Recognition of an SRPBCC domain protein by a nanobody

The nanobody covered a helical face of its target, an SRPBCC domain-containing protein from Bacteroidota, together with a neighboring patch of strand and loop. This surface mixed acidic, polar and hydrophobic side chains. All structures and binding outcomes described here were computed, not measured.

Target: MLFEFLSTPSGLSEWFCDDVNIRNGIYTFIWDGQLQQARLLKTIDDHLVRFQWVDKTDGSYFEFRIQRDDLTNDISLIVTDFADTASERESSKLLWQSQVEKLMHIIGSIF

Starting nanobody: DVQLVESGGGLVQPGGSLRLSCAASESIIRNNDMAWYRQGPGEQRELVAVITLLGTPYYADSVKGRFTISRDNAKNMVYLLMSNLRPEDTAVYYCNRVRGSPWGQGTQVTVSS

Predicted structure:
Amino acid sequence: MLFEFLSTPSGLSEWFCDDVNIRNGIYTFIWDGQLQQARLLKTIDDHLVRFQWVDKTDGSYFEFRIQRDDLTNDISLIVTDFADTASERESSKLLWQSQVEKLMHIIGSIF
Amino acid sequence: DVQLVESGGGLVQPGGSLRLSCAASESIIRNNDMAWYRQGPGEQRELVAVITLLGTPYYADSVKGRFTISRDNAKNMVYLLMSNLRPEDTAVYYCNRVRGSPWGQGTQVTVSS
Repeated sequence: MLFEFLSTPSGLSEWFCDDVNIRNGIYTFIWDGQLQQARLLKTIDDHLVRFQWVDKTDGSYFEFRIQRDDLTNDISLIVTDFADTASERESSKLLWQSQVEKLMHIIGSIF
Repeated sequence: DVQLVESGGGLVQPGGSLRLSCAASESIIRNNDMAWYRQGPGEQRELVAVITLLGTPYYADSVKGRFTISRDNAKNMVYLLMSNLRPEDTAVYYCNRVRGSPWGQGTQVTVSS
């Protein structure tokens, strides 16, 4: 359930982007008609999806990782992202806080 | 099309206050987390504050405790109340949905003695 929201066009377009198309391992995300492409680097079903923006050449990536608490059945989403400057790191942190809250609200409203 | 109009900027002394306003379309407000960004001279645009659809605010460390973001979905407005302004807060301030494009013209805030 959560993994599909991190990995599929229908899932990602609910929270992350306006639309997304996948071709040859390249995800073309769309916001307000503007395209940004990411290469899929790694997937582990129900656990992890890792992307690299195609315009980044420094080995950076962004990643969604799912953790489950066996005792409480709580689900946690861990986002890893990289930024070149302290200002970019702060902006990225705020962006992800907002985006993850939206995702978790959508997941909660379905169940 | 995105309909964003920022206002409320001006010249203030250090320690002063300003309230910025953003008129946004109903479709933008109803479906998005909203944010204020700023861009200083020669700098990249940076995210300053976010207000989620649920009303949860998030702030950059540099403005936390001094700035307050809010939204009024009934009036299609987003606000940024800035207190205890410092010279380093000088920038053009922009409103947009998170990850949104294109940008409005922004509103200039200048903090100088």

Numbering runs sequentially along each chain and follows no antibody scheme. Every change was made in the binder, on the running best, initially the starting nanobody.

1. V50S and T52K altered CDR2, where V50 had grazed target L94 and S98, and T52 had packed against target S98 and E101, hydrogen bonding to the latter. Following these changes, the complex showed greatly impaired predicted binding. No reliable pose emerged. Lysine could complement glutamate in charge, but may have been too long here.

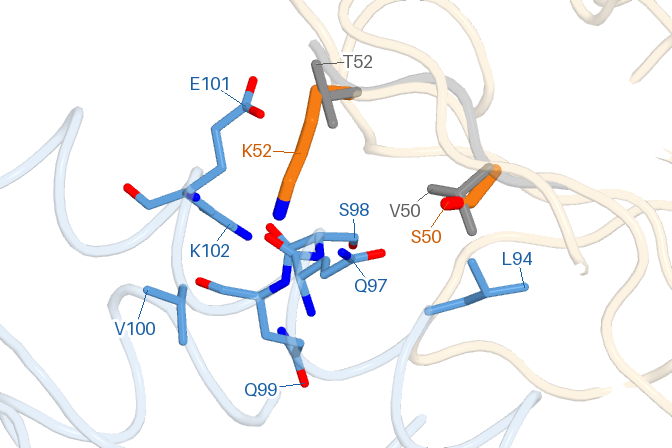
T52K and V50S overlaid on the earlier pose near target L94, S98 and E101, with old side chains gray, new ones orange and target residues blue. Throughout, dashed lines are the polar contacts of just the one model drawn; the discussion ignores those that don't recur across predictions.

2. T52S, L54G, V98I and S101G came together. T52 had engaged target S98 and E101, L54 target H105, and V98 target L95, while the S101 backbone bonded to target D32. Predicted binding deteriorated sharply. Without a credible pose, blame could not be assigned, although trimming two CDR2 side chains plausibly cost packing.

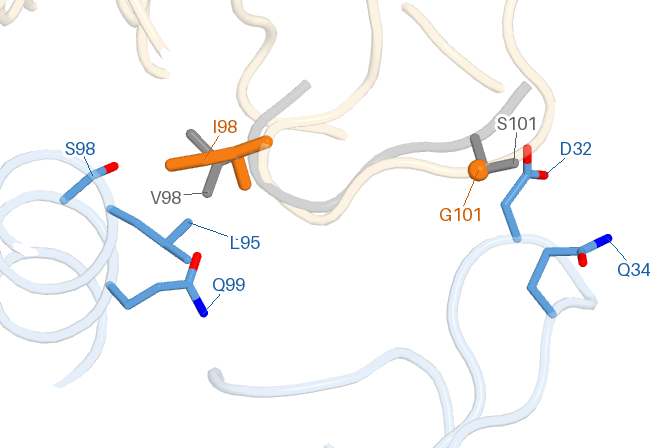
V98I and S101G near target D32, Q34 and L95.

3. D33I, V50S, R97S and V98T replaced D33's hydrogen bond partner role at target S98, V50's light touch on target L94 and S98, R97's salt bridges to target D18 and D32, and V98's packing on target L95. Predicted affinity was far lower than for the running best. Placement was uncertain; removing charged partners for the target's polar groups may have contributed.

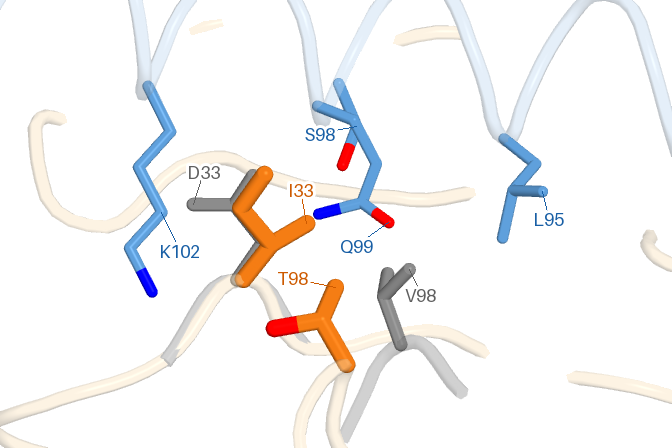
D33I and V98T overlaid on the earlier pose near target L95 and S98.

4. S101Y and P102K altered CDR3, where S101 had made a backbone hydrogen bond to target D32 and P102 had only brushed it. In their presence, predicted binding appeared greatly enhanced, and both were carried forward. Y101 kept the bond, packed against target W31, D32, Q34 and Q36, and hydrogen bonded to Q36. K102 added packing and a backbone bond to target D32; unlike proline, lysine has an amide hydrogen to donate. These gains apparently outweighed some lost framework contacts.

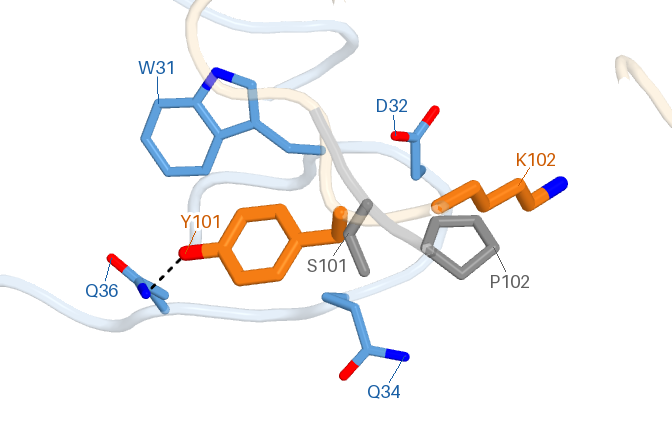
S101Y and P102K beside target W31, D32, Q34 and Q36.

5. L54V, Y58R, R99F and G100T were combined. L54 had rested on target E101 and H105; Y58 on target L94 and Q97, bonding to E101; and R99 on target F16, W31 and Q99, bonding to Q99. G100 had skimmed target D32. The predicted consequence was much weaker binding. No dependable pose was found. Phenylalanine could not reproduce R99's side-chain hydrogen bonding, one possible cause among several.

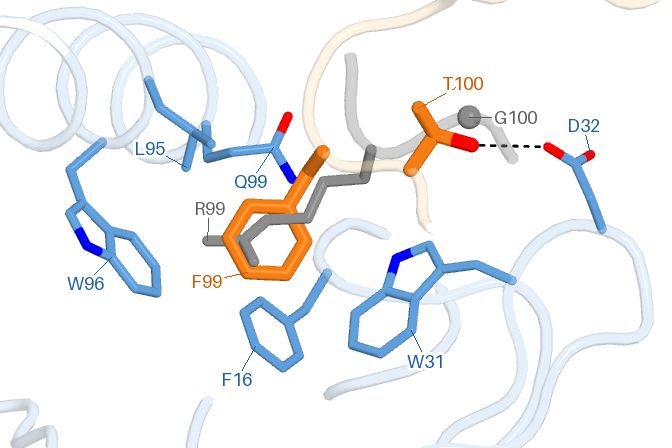
R99F and G100T near target F16, W31, D32 and Q99.

6. Y58F removed a hydroxyl from a residue that had touched target L94 and Q97 and bonded to E101; V98I enlarged one lying against target L95 and Q99. The resulting complex showed improved predicted binding and became the running best. F58 retained only target Q97, while I98 additionally reached target S98. Fuller packing against the helix may have offset the lost hydrogen bond.

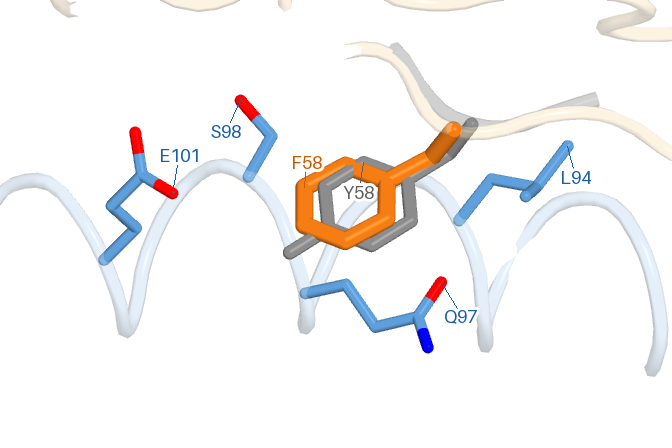
Y58F beside target L94, Q97 and E101.

7. F58I, I98V, Y101S and K102P affected F58's contact with target Q97, I98's with target L95, S98 and Q99, Y101's with the patch around target W31, and K102's with target D32. Modelled binding deteriorated markedly. I58 still touched target Q97, but V98 lost target S98, S101 packed only on target Q34, and P102 lacked the backbone bond. A looser CDR3 was the likely cause.

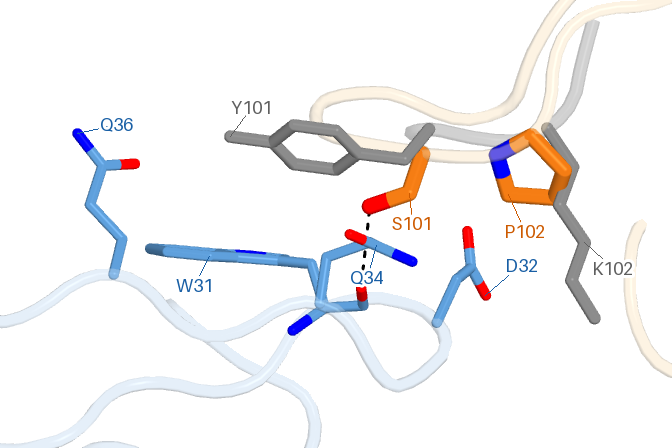
Y101S and K102P beside target W31, D32, Q34 and Q36.

8. I98V and Y101S shrank the side chains covering target L95, S98 and Q99 and target W31, D32 and Q34, respectively. Predicted affinity was lower than for the running best. Both packed less extensively, and serine's new hydrogen bond to the target W31 backbone apparently did not compensate. The loss was milder than in variant 7, implicating F58I, K102P or both there.

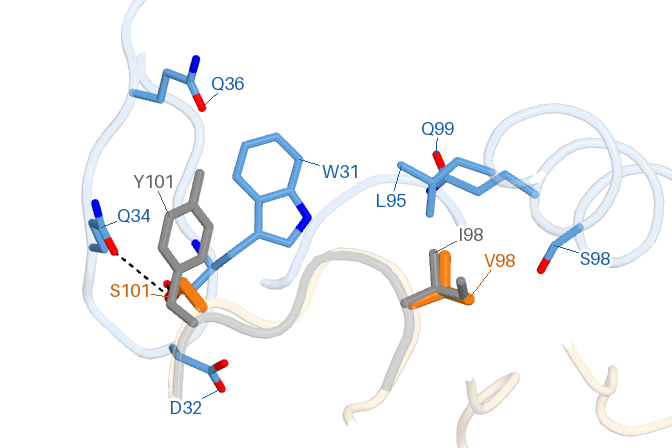
Y101S and I98V near target W31, Q34, L95 and S98.

9. Y101G and K102P replaced the ring lying on target W31, D32 and Q34 and the lysine whose backbone bonded to target D32. With these changes, predicted binding appeared severely diminished. G101 kept only its backbone bond, and P102 made glancing contacts, suggesting that this one bond could not substitute for the surrounding interactions.

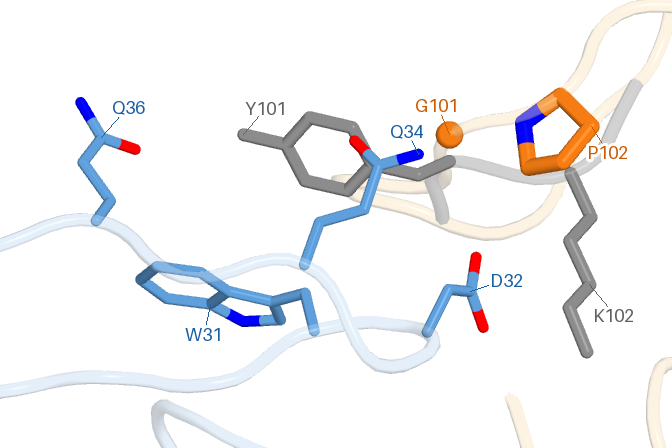
Y101G and K102P beside target W31, D32 and Q34.

10. L54H and G100H placed histidines where leucine had packed on target E101 and H105 and glycine had grazed target D32. The computed consequence was substantially weakened binding. H100 gained a hydrogen bond to target D32, but H54 lost target E101, and binder D33 and I98 lost their contacts with target S98. The rings may have disturbed the fit along the helix.

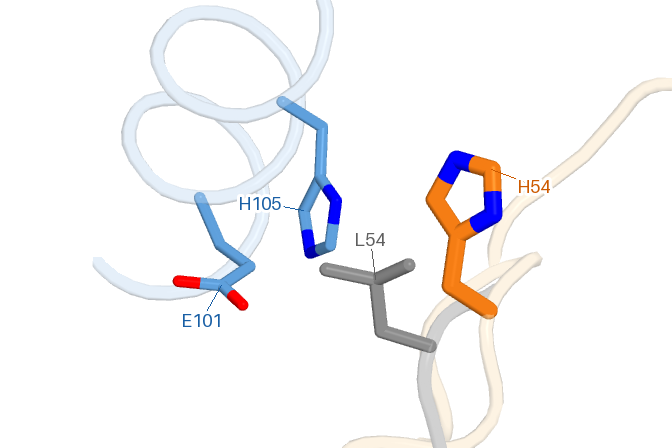
L54H beside target E101 and H105.

11. F58R and K102P changed the residues contacting target Q97 and D32, respectively. The complex then showed strongly impaired predicted binding. R58 formed a salt bridge with target E101, but binder T52 and L54 lost their hold on that glutamate, and P102 lacked the backbone bond. As in variants 7 and 9, restoring proline accompanied a large loss, suggesting that the bond mattered.

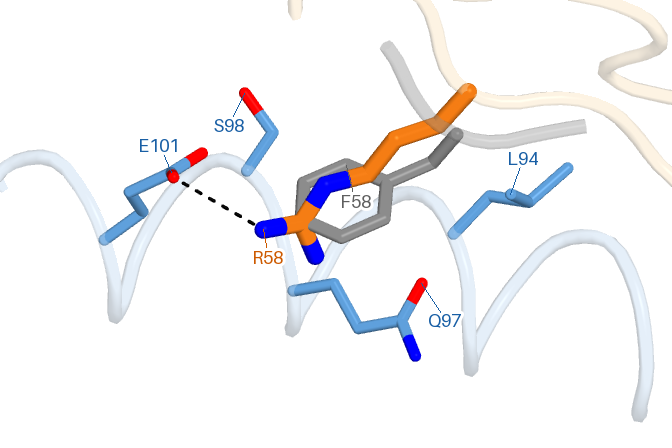
F58R beside target Q97 and E101.

12. V50N, P57L, F58R and Y101I were combined. V50 had brushed target L94 and S98, P57 had no steady contact, F58 had touched target Q97, and Y101 had covered the patch around target W31. Predicted binding improved, and all four were carried forward. N50 hydrogen bonded to target S98, while L57 made no steady contact. R58 packed on target L94 and Q97 and formed a salt bridge with E101, this time with K102 retained in the binder. I101 kept packing on target W31 and Q34, suggesting that an aromatic ring was unnecessary. No change could be credited individually.

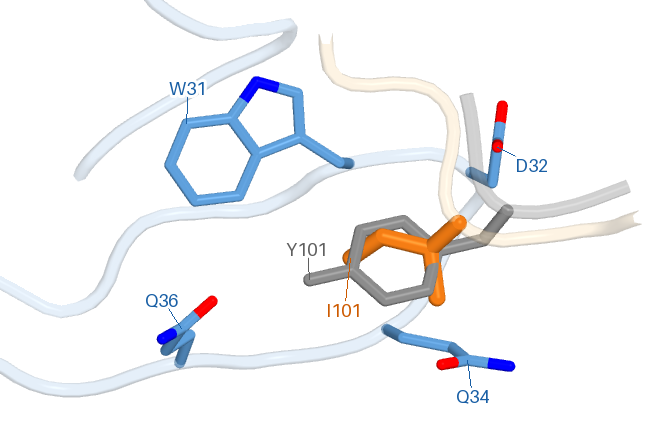
Y101I beside target W31, D32 and Q34.

13. R58Y and I101S replaced the arginine paired with target E101 and the isoleucine lying on target W31 and Q34. Predicted affinity fell below that of the running best. Y58 exchanged the salt bridge for a hydrogen bond and lost target L94. S101 kept isoleucine's contacts and bonded to the target W31 backbone, so any cost there, perhaps less buried nonpolar surface, was not evident from contacts.

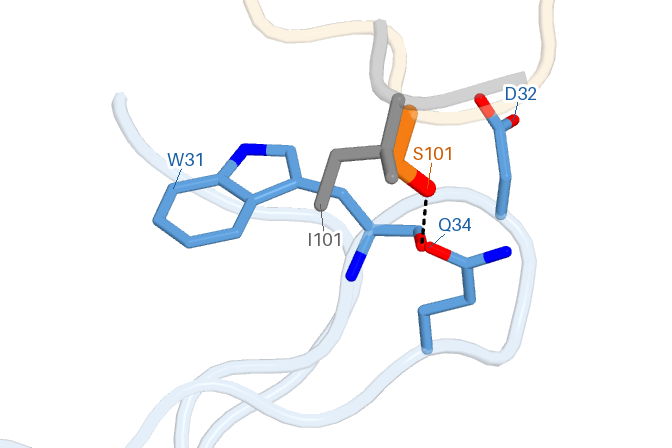
I101S beside target W31, D32 and Q34.

14. N50R, L54H, R58N and I98F altered N50's bond to target S98, L54's packing on target E101 and H105, R58's salt bridge to target E101, and I98's packing on target L95, S98 and Q99. In their presence, modelled binding appeared greatly diminished. No trustworthy pose resulted; arginine and phenylalanine may have crowded the helix.

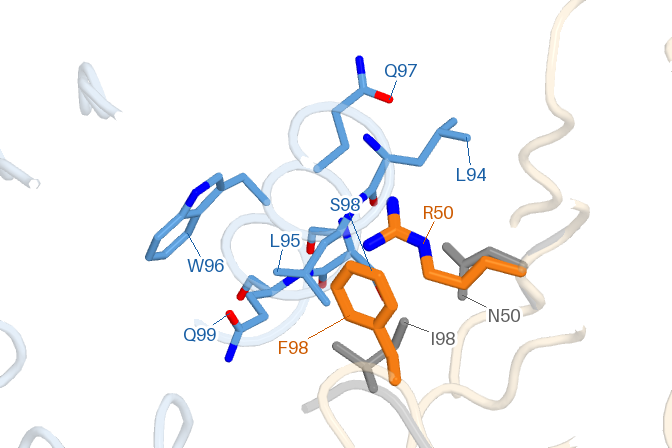
I98F and N50R overlaid on the earlier pose near target L94, L95 and S98.

15. T52E and R58H replaced two partners of target E101, one hydrogen bonded and the other salt bridged. The predicted consequence was far weaker binding. The pose was unresolved, but adding an acid beside that glutamate while removing a positive charge would be expected to cause repulsion.

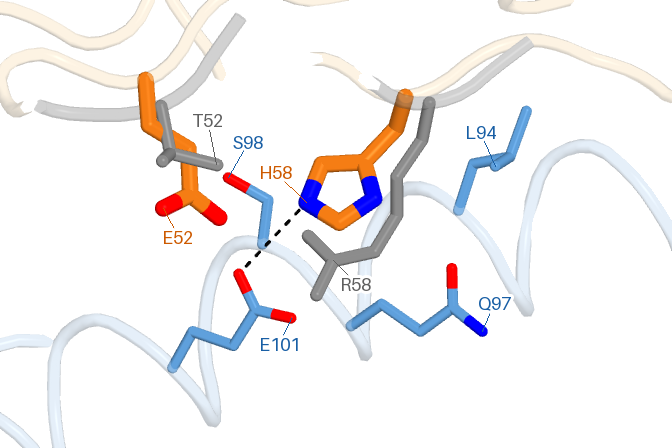
R58H and T52E near target Q97, S98 and E101.

16. T56I and R97K changed the threonine bonded to target E101 and the arginine bridging target D18 and D32. The complex showed heavily impaired predicted binding. No convincing pose remained. Isoleucine lacks a hydroxyl, and lysine may span two carboxylates less readily than arginine; either could have been responsible.

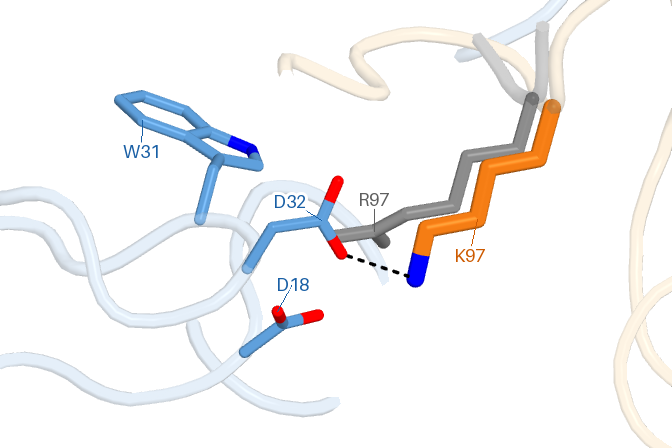
R97K near target D18 and D32.

Variant 12 was the best overall, with a confidently modelled interface and far better predicted binding than the start. It carried V50N, P57L, Y58R, V98I, S101I and P102K.

Final nanobody: DVQLVESGGGLVQPGGSLRLSCAASESIIRNNDMAWYRQGPGEQRELVANITLLGTLRYADSVKGRFTISRDNAKNMVYLLMSNLRPEDTAVYYCNRIRGIKWGQGTQVTVSS

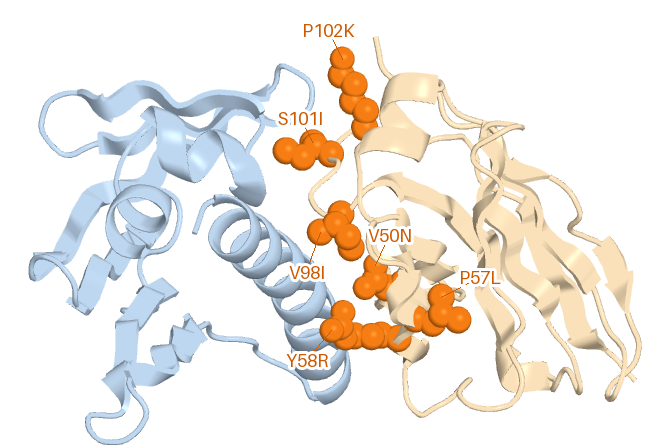
The final complex, with the target pale blue, the binder pale orange and side chains differing from the start as orange spheres.

The predictions favored a binder that held two acidic sites and packed closely between them. On the helix, target E101 was served by binder T52 and T56 as hydrogen bond donors, L54 as a packing partner and, in the final setting, R58 as a countercharge. Compact polar residues at binder positions 33 and 50 met target S98. At the strand and loop patch, the favored arrangement was binder R97 bridging target D18 and D32, with the backbones of binder residues 101 and 102 also bonding to D32. Isoleucine at binder position 98, arginine at 99 and a sizeable side chain at 101, tyrosine or isoleucine, covered target L95, F16 and W31.

The predictions disfavored proline at binder position 102, serine or glycine at 101, and every tested replacement of T52, L54 or R97. Because changes always came in groups, these preferences were inferences from combinations.